An antibody approaching this site on the DUF5615 domain-containing protein from Runella has to deal with mixed chemistry. A helical stretch sets acidic and polar side chains among leucine, proline and tyrosine, while a neighbouring strand and its loops present basic residues and exposed backbone. The problem is to cover the nonpolar surface without stranding the charges and hydrogen-bonding groups around it.

Target sequence: MKFLLDENLPSYYSEVFCIDKNHEGFHVSDYGLTNTPDDVIRVFAQANGFTIVTFDLDFSRLAALNNEAKPSVLTFRTSKMSKTFLKSFVENHLSELLPYLETGATVTVDDRKIRIKQLPF

Starting antibody Fv: VH: QVQLQETGGGLVQPGGSMKISCVTSGFSFEDYGMSWVRQSPGKGLEWVAEINTPEDGYTTYYAPSVKGRFTVSRDDSQNMVYLQMNNLRAEDTGIYYCAQTNTGIRIMKYWGQGTTVTVSS VL: DIVLTQTPLTLPVSPGQRATISCRASQSLEEKGINYLNWYQQKPGQPPKLLVHAASYLSSGVPARFSGSGSGTDFTLTIHPVEPEDFATYYCQQMRSRIATFGGGTKLEIK

Here is the predicted structure of the unmutated complex.
């Protein structure tokens, strides 16, 4: 699965998604998409088969408004975000989320729990 | 570190009653459902009961073989789940496991070591 | 209730070979594109360990020699190559229904 990190995450965090050879991590800067409207990034992610990874709710809101199954959105709303935290999350939780991310979903991770909503609504 | 430990098993006569318990640690107990699964040499693994989260209204579900005789409950302040077993029969004999149940993605990931219930004259 | 039928009941194999275990459901386990069938491994004296969920997705830390496949009513667990630590009993489980059910189990035995 291909993951596209938005501008609000450090670009080197994309390495975390390369732990498993079945996955690849990318950052919007790899495609010249910095300072680009979120809806343009969403359309790019859909066309290229990316799951969007973000720290804010903007892409989840766009998913709700567009009534489409793709792209899937993985949103972190944790009190802290580090490369170590993200690595631990991917190692311990990503496999459980893959069925939903592949079929189309918004996934929100906060300090307490992981919330999954299948797309389209 | 996630831990689950069942207690309260033992020998009981047919028609008798027994209450078994499971204490948990290392995860946010209130965010997960809990299940009881039993095992006997003649039947393998048999799901017995589930109790859902406070958010989902503590909804309970029972296998047909135990419905009306068994009651599952939980105490979120103590991170404990219980199984009250009434009108016990020989076929209720087995090892009883508690398991952390993610009702959103529908898995039973962490299991206790089990407690043995023997229903015999 | 959804009935799960596992075959074979006992599967003798030698280390290094391929093991294939079948699980058939009495009705479809698919809901909104996801097949709610799980596979567990159980060794003597231990609780079950989740191997596969949603038919084909490996749980964390499960070796790549395990794979799940299938959809609807017909599902398969494959182990290739079989290692000495894989001799155990394997159960399928459905959670499509609120009343979860297990298959009868398949005991993987050394040749």
């Amino acid at each position: 699965m291909k993951f596209l990190l938005d501008e609000n995450l450090p670009s080197y965090y994309s390495e975390v998604f390369c732990i498993d050879k079945n996955h690849e991590g990318f950052h919007v800067s790899d495609y010249g998409l910095t300072n680009t409207p979120d809806d343009v990034i969403r359309v790019f992610a859909q066309a290229n088969g990316f799951t969007i990874v973000t720290f804010d709710l903007d892409f989840s809101r766009l998913a709700a408004l567009n009534n489409e199954a793709k792209p899937s959105v993985l949103t972190f709303r944790t009190s802290k975000m580090s490369k170590t935290f993200l690595k631990s999350f991917v190692e311990n939780h990503l496999s459980e989320l893959l069925p939903y991310l592949e079929t189309g979903a918004t996934v929100t991770v906060d300090d307490r729990k992981i919330r999954i909503k299948q797309l389209p609504f | 570190q996630v831990q689950l430990q069942e207690t309260g098993g033992g020998l009981v006569q047919p028609g008798g009653s027994m209450k078994i318990s499971c204490v948990t640690s290392g995860f946010s107990f209130e965010d997960y459902g809990m299940s009881w699964v039993r095992q006997s040499p003649g039947k393998g693994l048999e799901w017995v009961a589930e109790i859902n989260t406070p958010e989902d209204g503590y909804t309970t579900y029972y296998a047909p073989s135990v419905k009306g005789r068994f009651t599952v409950s939980r105490d979120d302040s103590q991170n404990m789940v219980y199984l009250q077993m009434n009108n016990l029969r020989a076929e209720d004999t087995g090892i009883y496991y508690c398991a952390q149940t993610n009702t959103g993605i529908r898995i039973m990931k962490y299991w206790g070591q089990g407690t043995t219930v023997t229903v015999s004259s | 209730d959804i009935v799960l039928t596992q075959t074979p009941l006992t599967l003798p194999v030698s280390p290094g070979q391929r093991a294939t275990i079948s699980c058939r459901a009495s009705q479809s386990l698919e809901e909104k594109g996801i097949n709610y069938l799980n596979w567990y491994q159980q060794k003597p004296g231990q609780p079950p360990k989740l191997l596969v969920h949603a038919a084909s997705y490996l749980s964390s830390g499960v070796p790549a020699r395990f794979s799940g496949s299938g959809s609807g009513t017909d599902f398969t667990l494959t182990i290739h190559p079989v290692e000495p630590e894989d001799f155990a009993t394997y159960y399928c489980q459905q959670m499509r229904s609120r009343i979860a059910t297990f298959g009868g189990g398949t005991k993987l035995e050394i040749k």

H: and L: mark the antibody's heavy and light chains, unprefixed residues belong to the target, and numbering runs sequentially along each chain instead of following an antibody scheme. All structures and binding outcomes here are computed, and none has been measured. Each design is made from the reference, meaning the best design so far, and is compared with it.

With H:D31->Y/L:Y57->F, predicted binding comes out about equal to that of the starting reference. In CDR-H1, H:D31 only grazes R112 and K113, whereas tyrosine lies against both. In CDR-L2, L:Y57 rests on L98, P99 and E102 and hydrogen-bonds to E102, and phenylalanine keeps the packing but gives up the bond. The hydroxyl may be dispensable, or the new heavy-chain packing may offset its loss. Neither edit is kept.

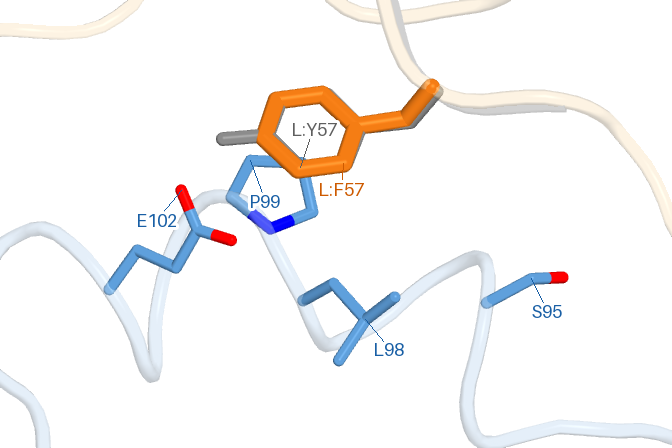
L:Y57->F beside S95, L98, P99 and E102, with the old side chain gray, the new one orange and target residues blue, as in the other close-ups. Only one of the repeated predictions is pictured each time, with dashes for its possible hydrogen bonds; the text counts only contacts that most of the models share.

For H:E30->Y/L:Y57->L, the prediction is much weaker binding than the reference's. The complex has no reliable modelled arrangement, so we can reason only from what is removed. H:E30 in CDR-H1 forms a salt bridge with R112, which a neutral tyrosine cannot do. Leucine at L:57 remains hydrophobic but lacks the broad, flat face that suits a proline such as P99. Either loss could be responsible, and the reference stands.

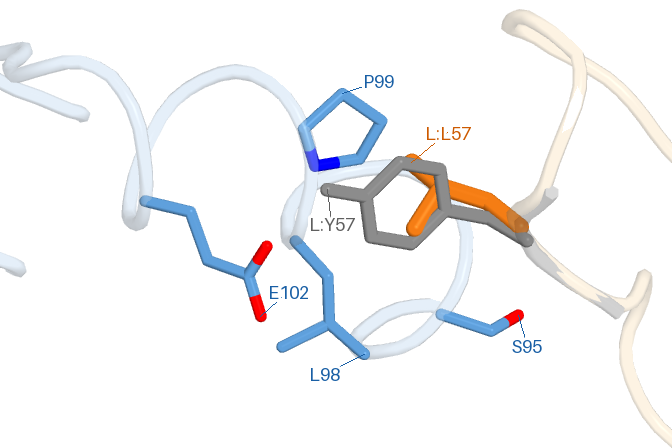
L:Y57->L, laid onto the earlier design's pose, with S95, L98, P99 and E102.

On this prediction, L:I34->V/L:Y36->R would weaken binding. Both positions are in CDR-L1. Valine still touches P99 and Y100, as isoleucine does, and arginine retains the hydrogen bond that L:Y36 makes to Y100 while also leaning against that residue. The backbone bond to Y100 passes from H:G104 to H:I105. These contacts do not explain the decline, though a smaller hydrophobe or a partly buried charge could contribute. Both edits are dropped.

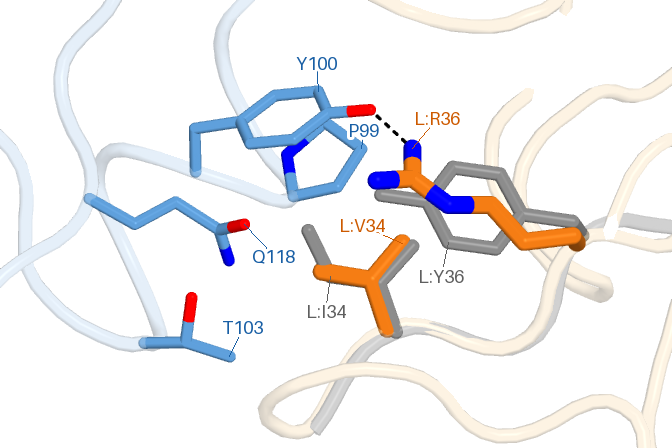
L:I34->V/L:Y36->R with P99, Y100, T103 and Q118.

With L:Y57->M/L:S60->I, computed binding falls far below that of the reference, and the antibody cannot be placed with confidence. Methionine replaces the ring over L98 and P99 with a flexible chain. Further along CDR-L2, L:S60 hydrogen-bonds to S95 and to the backbone of E91 and N92, and isoleucine brings branched bulk with no hydroxyl into that polar spot. Both changes look unfavorable, but their effects cannot be separated, and neither is retained.

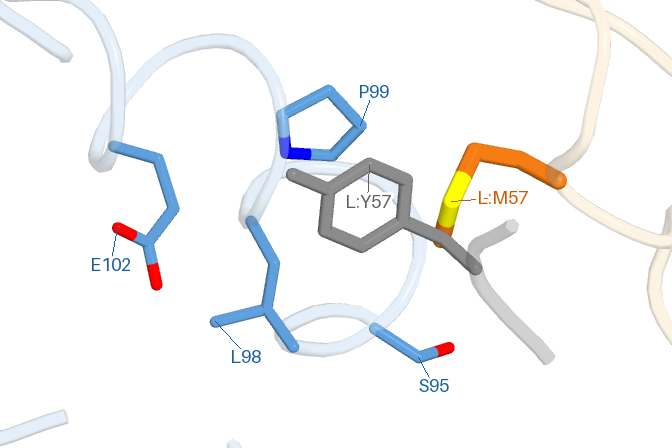
L:Y57->M with S95, L98, P99 and E102.

The L:H53->Q/L:A54->Y design is predicted to bind much more weakly than the reference, and it yields no dependable model of the complex. L:H53 is a framework residue, yet it sits against E96 and P99 and hydrogen-bonds to the S95 backbone. Its CDR-L2 neighbour L:A54 touches P99. Glutamine could in principle keep the bond but has no ring, and tyrosine probably needs more room than an alanine contact leaves. The reference is unchanged.

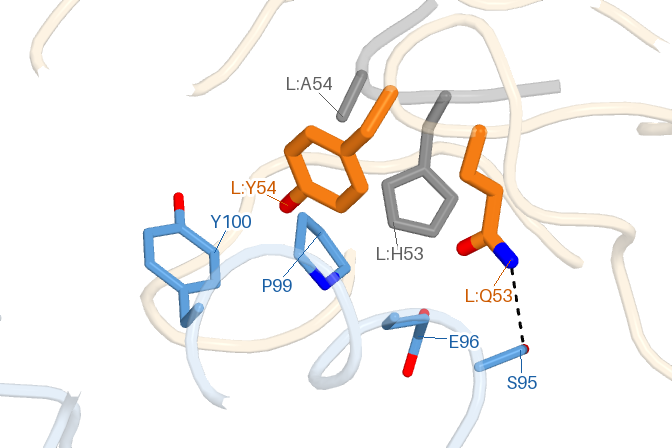
L:H53->Q/L:A54->Y with S95, E96, P99 and Y100.

On its own, L:H53->W would make binding weaker, according to the prediction. Tryptophan still covers E96 and P99, but the bond to the S95 backbone disappears. So do the contacts of H:I107 with E96, L:A54 with P99 and L:Y57 with L98, although H:E55 gains some packing against K113. My reading is that the larger ring props its neighbours away from the helix, where histidine both fits and bonds. Histidine stays.

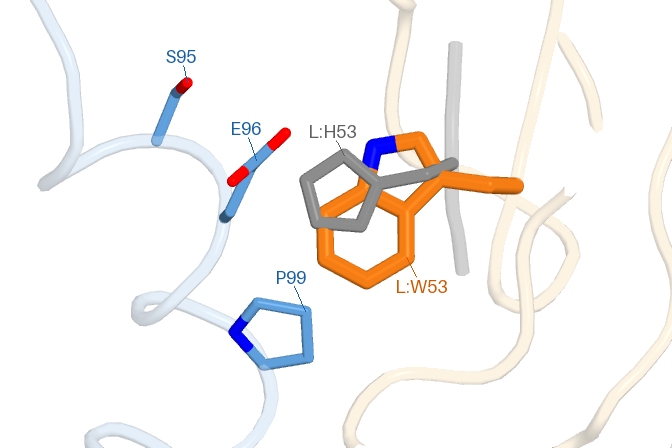
L:H53->W with S95, E96 and P99.

With H:Y32->F, expected binding is about level with the reference. Neither residue at this CDR-H1 position makes a persistent contact with the target, so removing the hydroxyl presumably changes little at the interface. The edit is not carried forward.

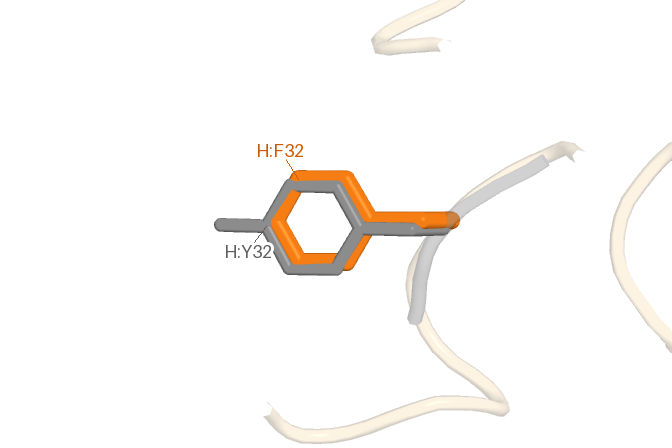
H:Y32->F, with no target residue close enough to be drawn.

For H:I107->N, the modelled binding is weaker than the reference's. This CDR-H3 isoleucine lies against E96, and asparagine makes only glancing contact. A polar residue might seem the natural neighbour for glutamate, but glutamate also has methylene groups that a hydrophobe can cover. Asparagine appears to surrender that packing without gaining a hydrogen bond, so isoleucine remains.

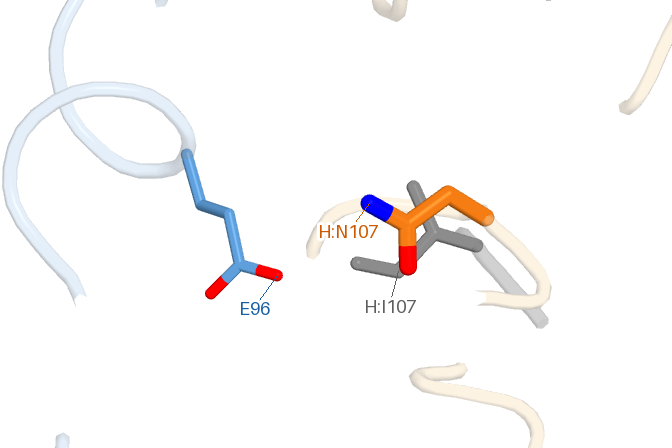
H:I107->N beside E96.

On this prediction, H:I105->R/L:I34->V would weaken binding greatly, and no trustworthy bound arrangement emerges. In the reference, these isoleucines share Y100, with H:I105 of CDR-H3 also touching E96 and L:I34 also touching P99. Arginine could conceivably pair with E96, but it introduces a long, charged side chain where a compact nonpolar one meets the tyrosine. That is a plausible cause, although the valine may contribute too. Both edits are discarded.

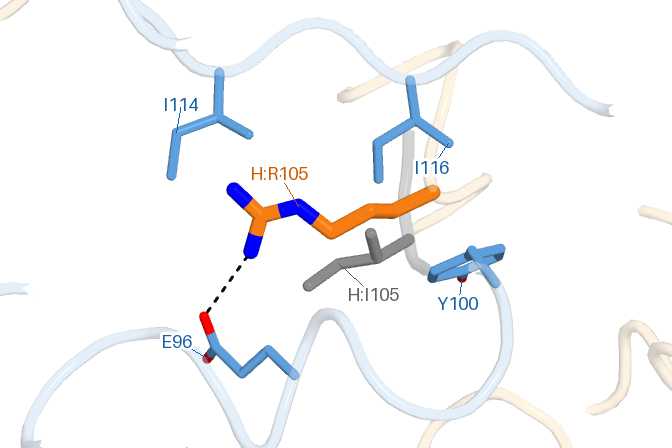
H:I105->R with E96, Y100, I114 and I116.

With H:K109->R/L:S60->E, predicted binding comes out far weaker than for the reference. Arginine preserves the salt bridge that H:K109 makes from CDR-H3 to E96. Glutamate at L:60, however, loses serine's hydrogen bonds and merely brushes E91 and S95. The antibody shifts on the target, and the H:E30 salt bridge to R112 breaks. I suspect the glutamate, which brings negative charge toward E91 and cannot donate to backbone carbonyls, but the bulkier arginine is not cleared. Neither is adopted.

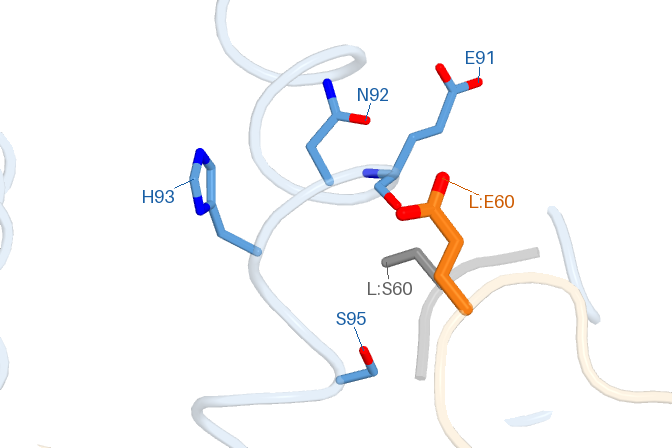
L:S60->E with E91, N92, H93 and S95.

The H:E55->P/L:Y57->T design has much weaker computed binding than the reference, with no well-defined placement on the target. Proline removes the carboxylate that pairs with K113 and may also distort CDR-H2. Threonine is too short to reproduce tyrosine's coverage of L98, P99 and E102. Every nonaromatic replacement at L:57 has now accompanied a large decline, which suggests that the ring matters, though each came with a second edit. The reference holds.

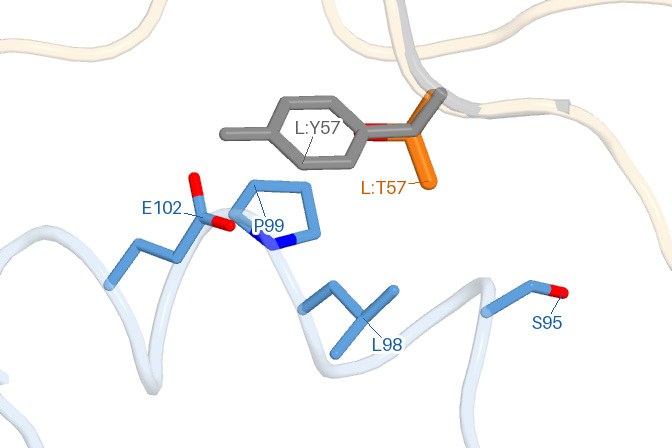
L:Y57->T, laid onto the earlier design's pose, with S95, L98, P99 and E102.

By prediction, L:S60->H would make essentially no difference to binding. Histidine keeps the hydrogen bond to the E91 backbone and settles against that residue, while the bonds to N92 and S95 go. Elsewhere, H:D31 gains packing against K113. The new contacts seem to balance the lost ones, so size alone is unlikely to be the obstacle at L:60. Unlike isoleucine or glutamate, histidine has a side chain that can donate a hydrogen bond. With no gain, serine stays.

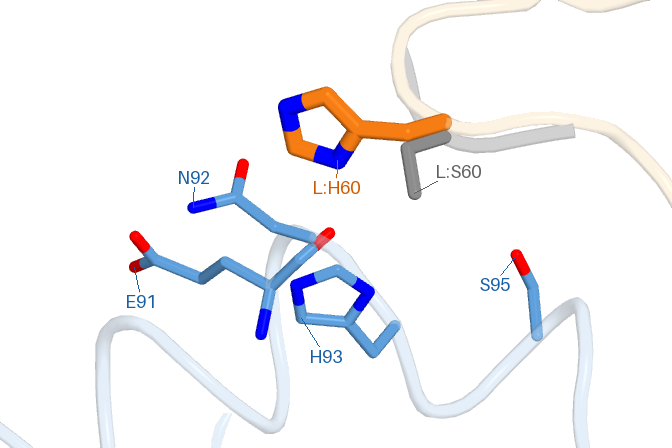
L:S60->H with E91, N92, H93 and S95.

With L:K32->R, predicted binding comes out stronger than for the reference. The CDR-L1 lysine lies along Q118 and bonds to it through its own backbone. Arginine keeps both interactions and adds a hydrogen bond to the backbone of P120, while H:D31 again packs against K113. Since that packing also appeared in the previous design without a net gain, the longer reach and extra donors of the guanidinium are the likelier explanation. This design becomes the reference.

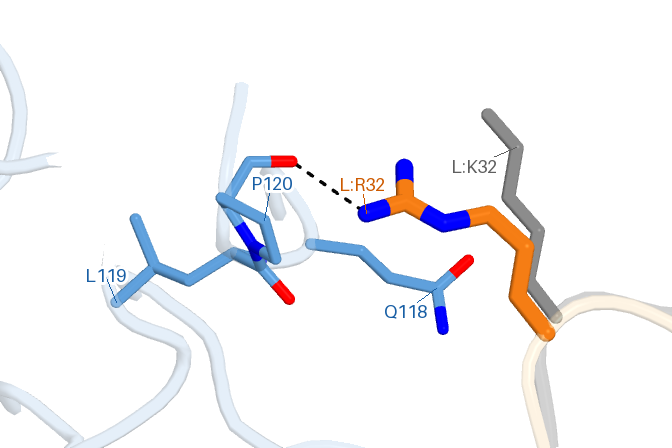
L:K32->R with Q118, L119 and P120.

For H:G104->E/L:S59->L, the computed binding is stronger than that of the new reference. In CDR-H3, glutamate preserves glycine's backbone bond to Y100 and adds a side-chain bond to the backbone of I116, where an exposed strand amide would suit a carboxylate. In CDR-L2, serine only skims S95, and leucine touches S95 and E96 just as lightly. The contacts point to the glutamate, but no design isolates it. Both edits join L:K32->R in the reference.

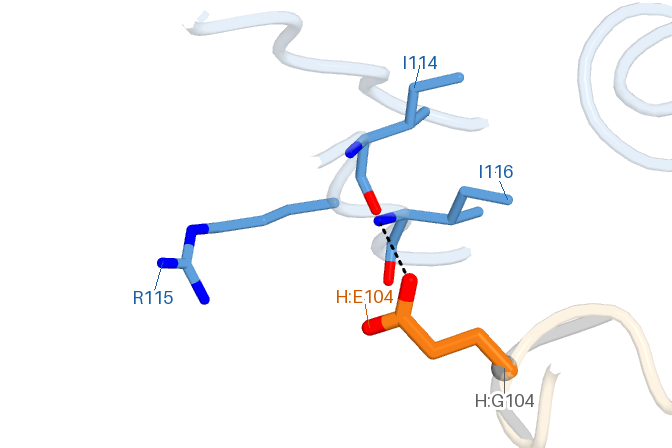
H:G104->E with I114, R115 and I116.

On this prediction, L:R32->V/L:I34->V would make binding weaker. Valine at L:32 retains the backbone bond and packing with Q118 but cannot bond to P120. Valine at L:34 keeps Y100 and this time loses P99. The H:E104 backbone bond to Y100 and the L:S60 side-chain bond to S95 also disappear. Shortening both CDR-L1 side chains seems to loosen the fit beyond the loop itself, and neither edit is kept.

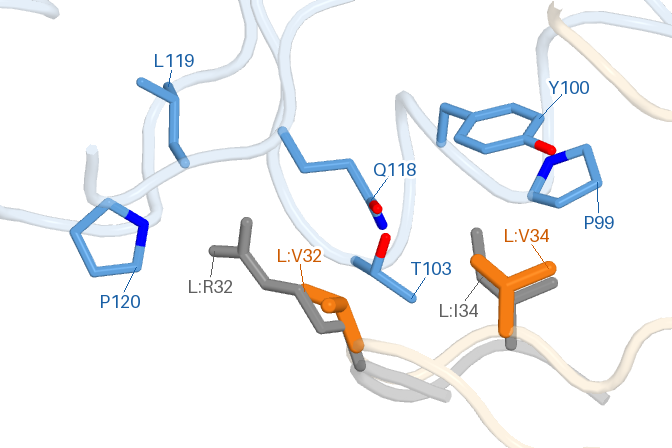
L:R32->V/L:I34->V with P99, Y100, T103, Q118, L119 and P120.

The best design is therefore H:G104->E/L:K32->R/L:S59->L, which has a confidently modelled interface and is predicted to bind far more strongly than the starting antibody.

Final Fv: VH: QVQLQETGGGLVQPGGSMKISCVTSGFSFEDYGMSWVRQSPGKGLEWVAEINTPEDGYTTYYAPSVKGRFTVSRDDSQNMVYLQMNNLRAEDTGIYYCAQTNTEIRIMKYWGQGTTVTVSS VL: DIVLTQTPLTLPVSPGQRATISCRASQSLEERGINYLNWYQQKPGQPPKLLVHAASYLLSGVPARFSGSGSGTDFTLTIHPVEPEDFATYYCQQMRSRIATFGGGTKLEIK

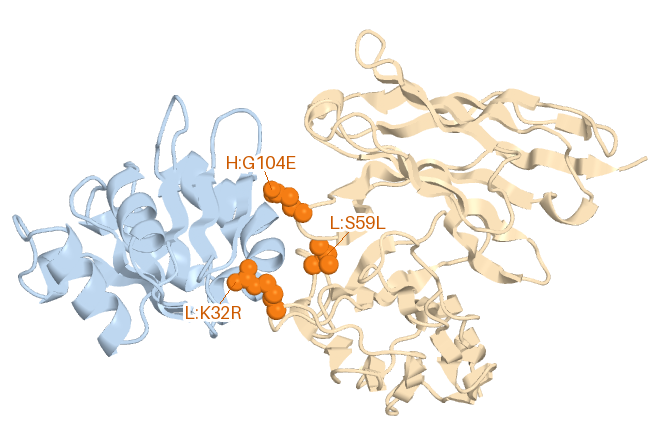
The whole final complex, with the target pale blue, the antibody pale orange and the side chains that differ from the start as orange spheres.

For this target, the predictions favor close nonpolar coverage of E96, L98, P99 and Y100. That means an aromatic ring at L:57, histidine at L:53, a small residue at L:54, and isoleucines at L:34, H:105 and H:107, although the H:107 contact is not among the final model's principal ones. Around this patch, they favor keeping L:Y36 bonded to Y100 and a hydrogen-bond donor such as serine or histidine at L:60. In the final model, H:K109 pairs with E96, H:E30 and H:D31 with R112, and H:E55 with K113 and R115, so complementary charges are worth preserving there.

The predicted gains accompany side chains that reach the target's backbone while leaving the position's existing contacts intact: arginine at L:32 for P120 and, less certainly, glutamate at H:104 for I116. The clearest things to avoid, each tested alone, are tryptophan at L:53 and asparagine at H:107. Paired edits also argue against a nonaromatic L:57, bulk at L:54, a shorter L:34, arginine at L:36 or H:105, an acidic or aliphatic L:60, and loss of the acids at H:30 and H:55.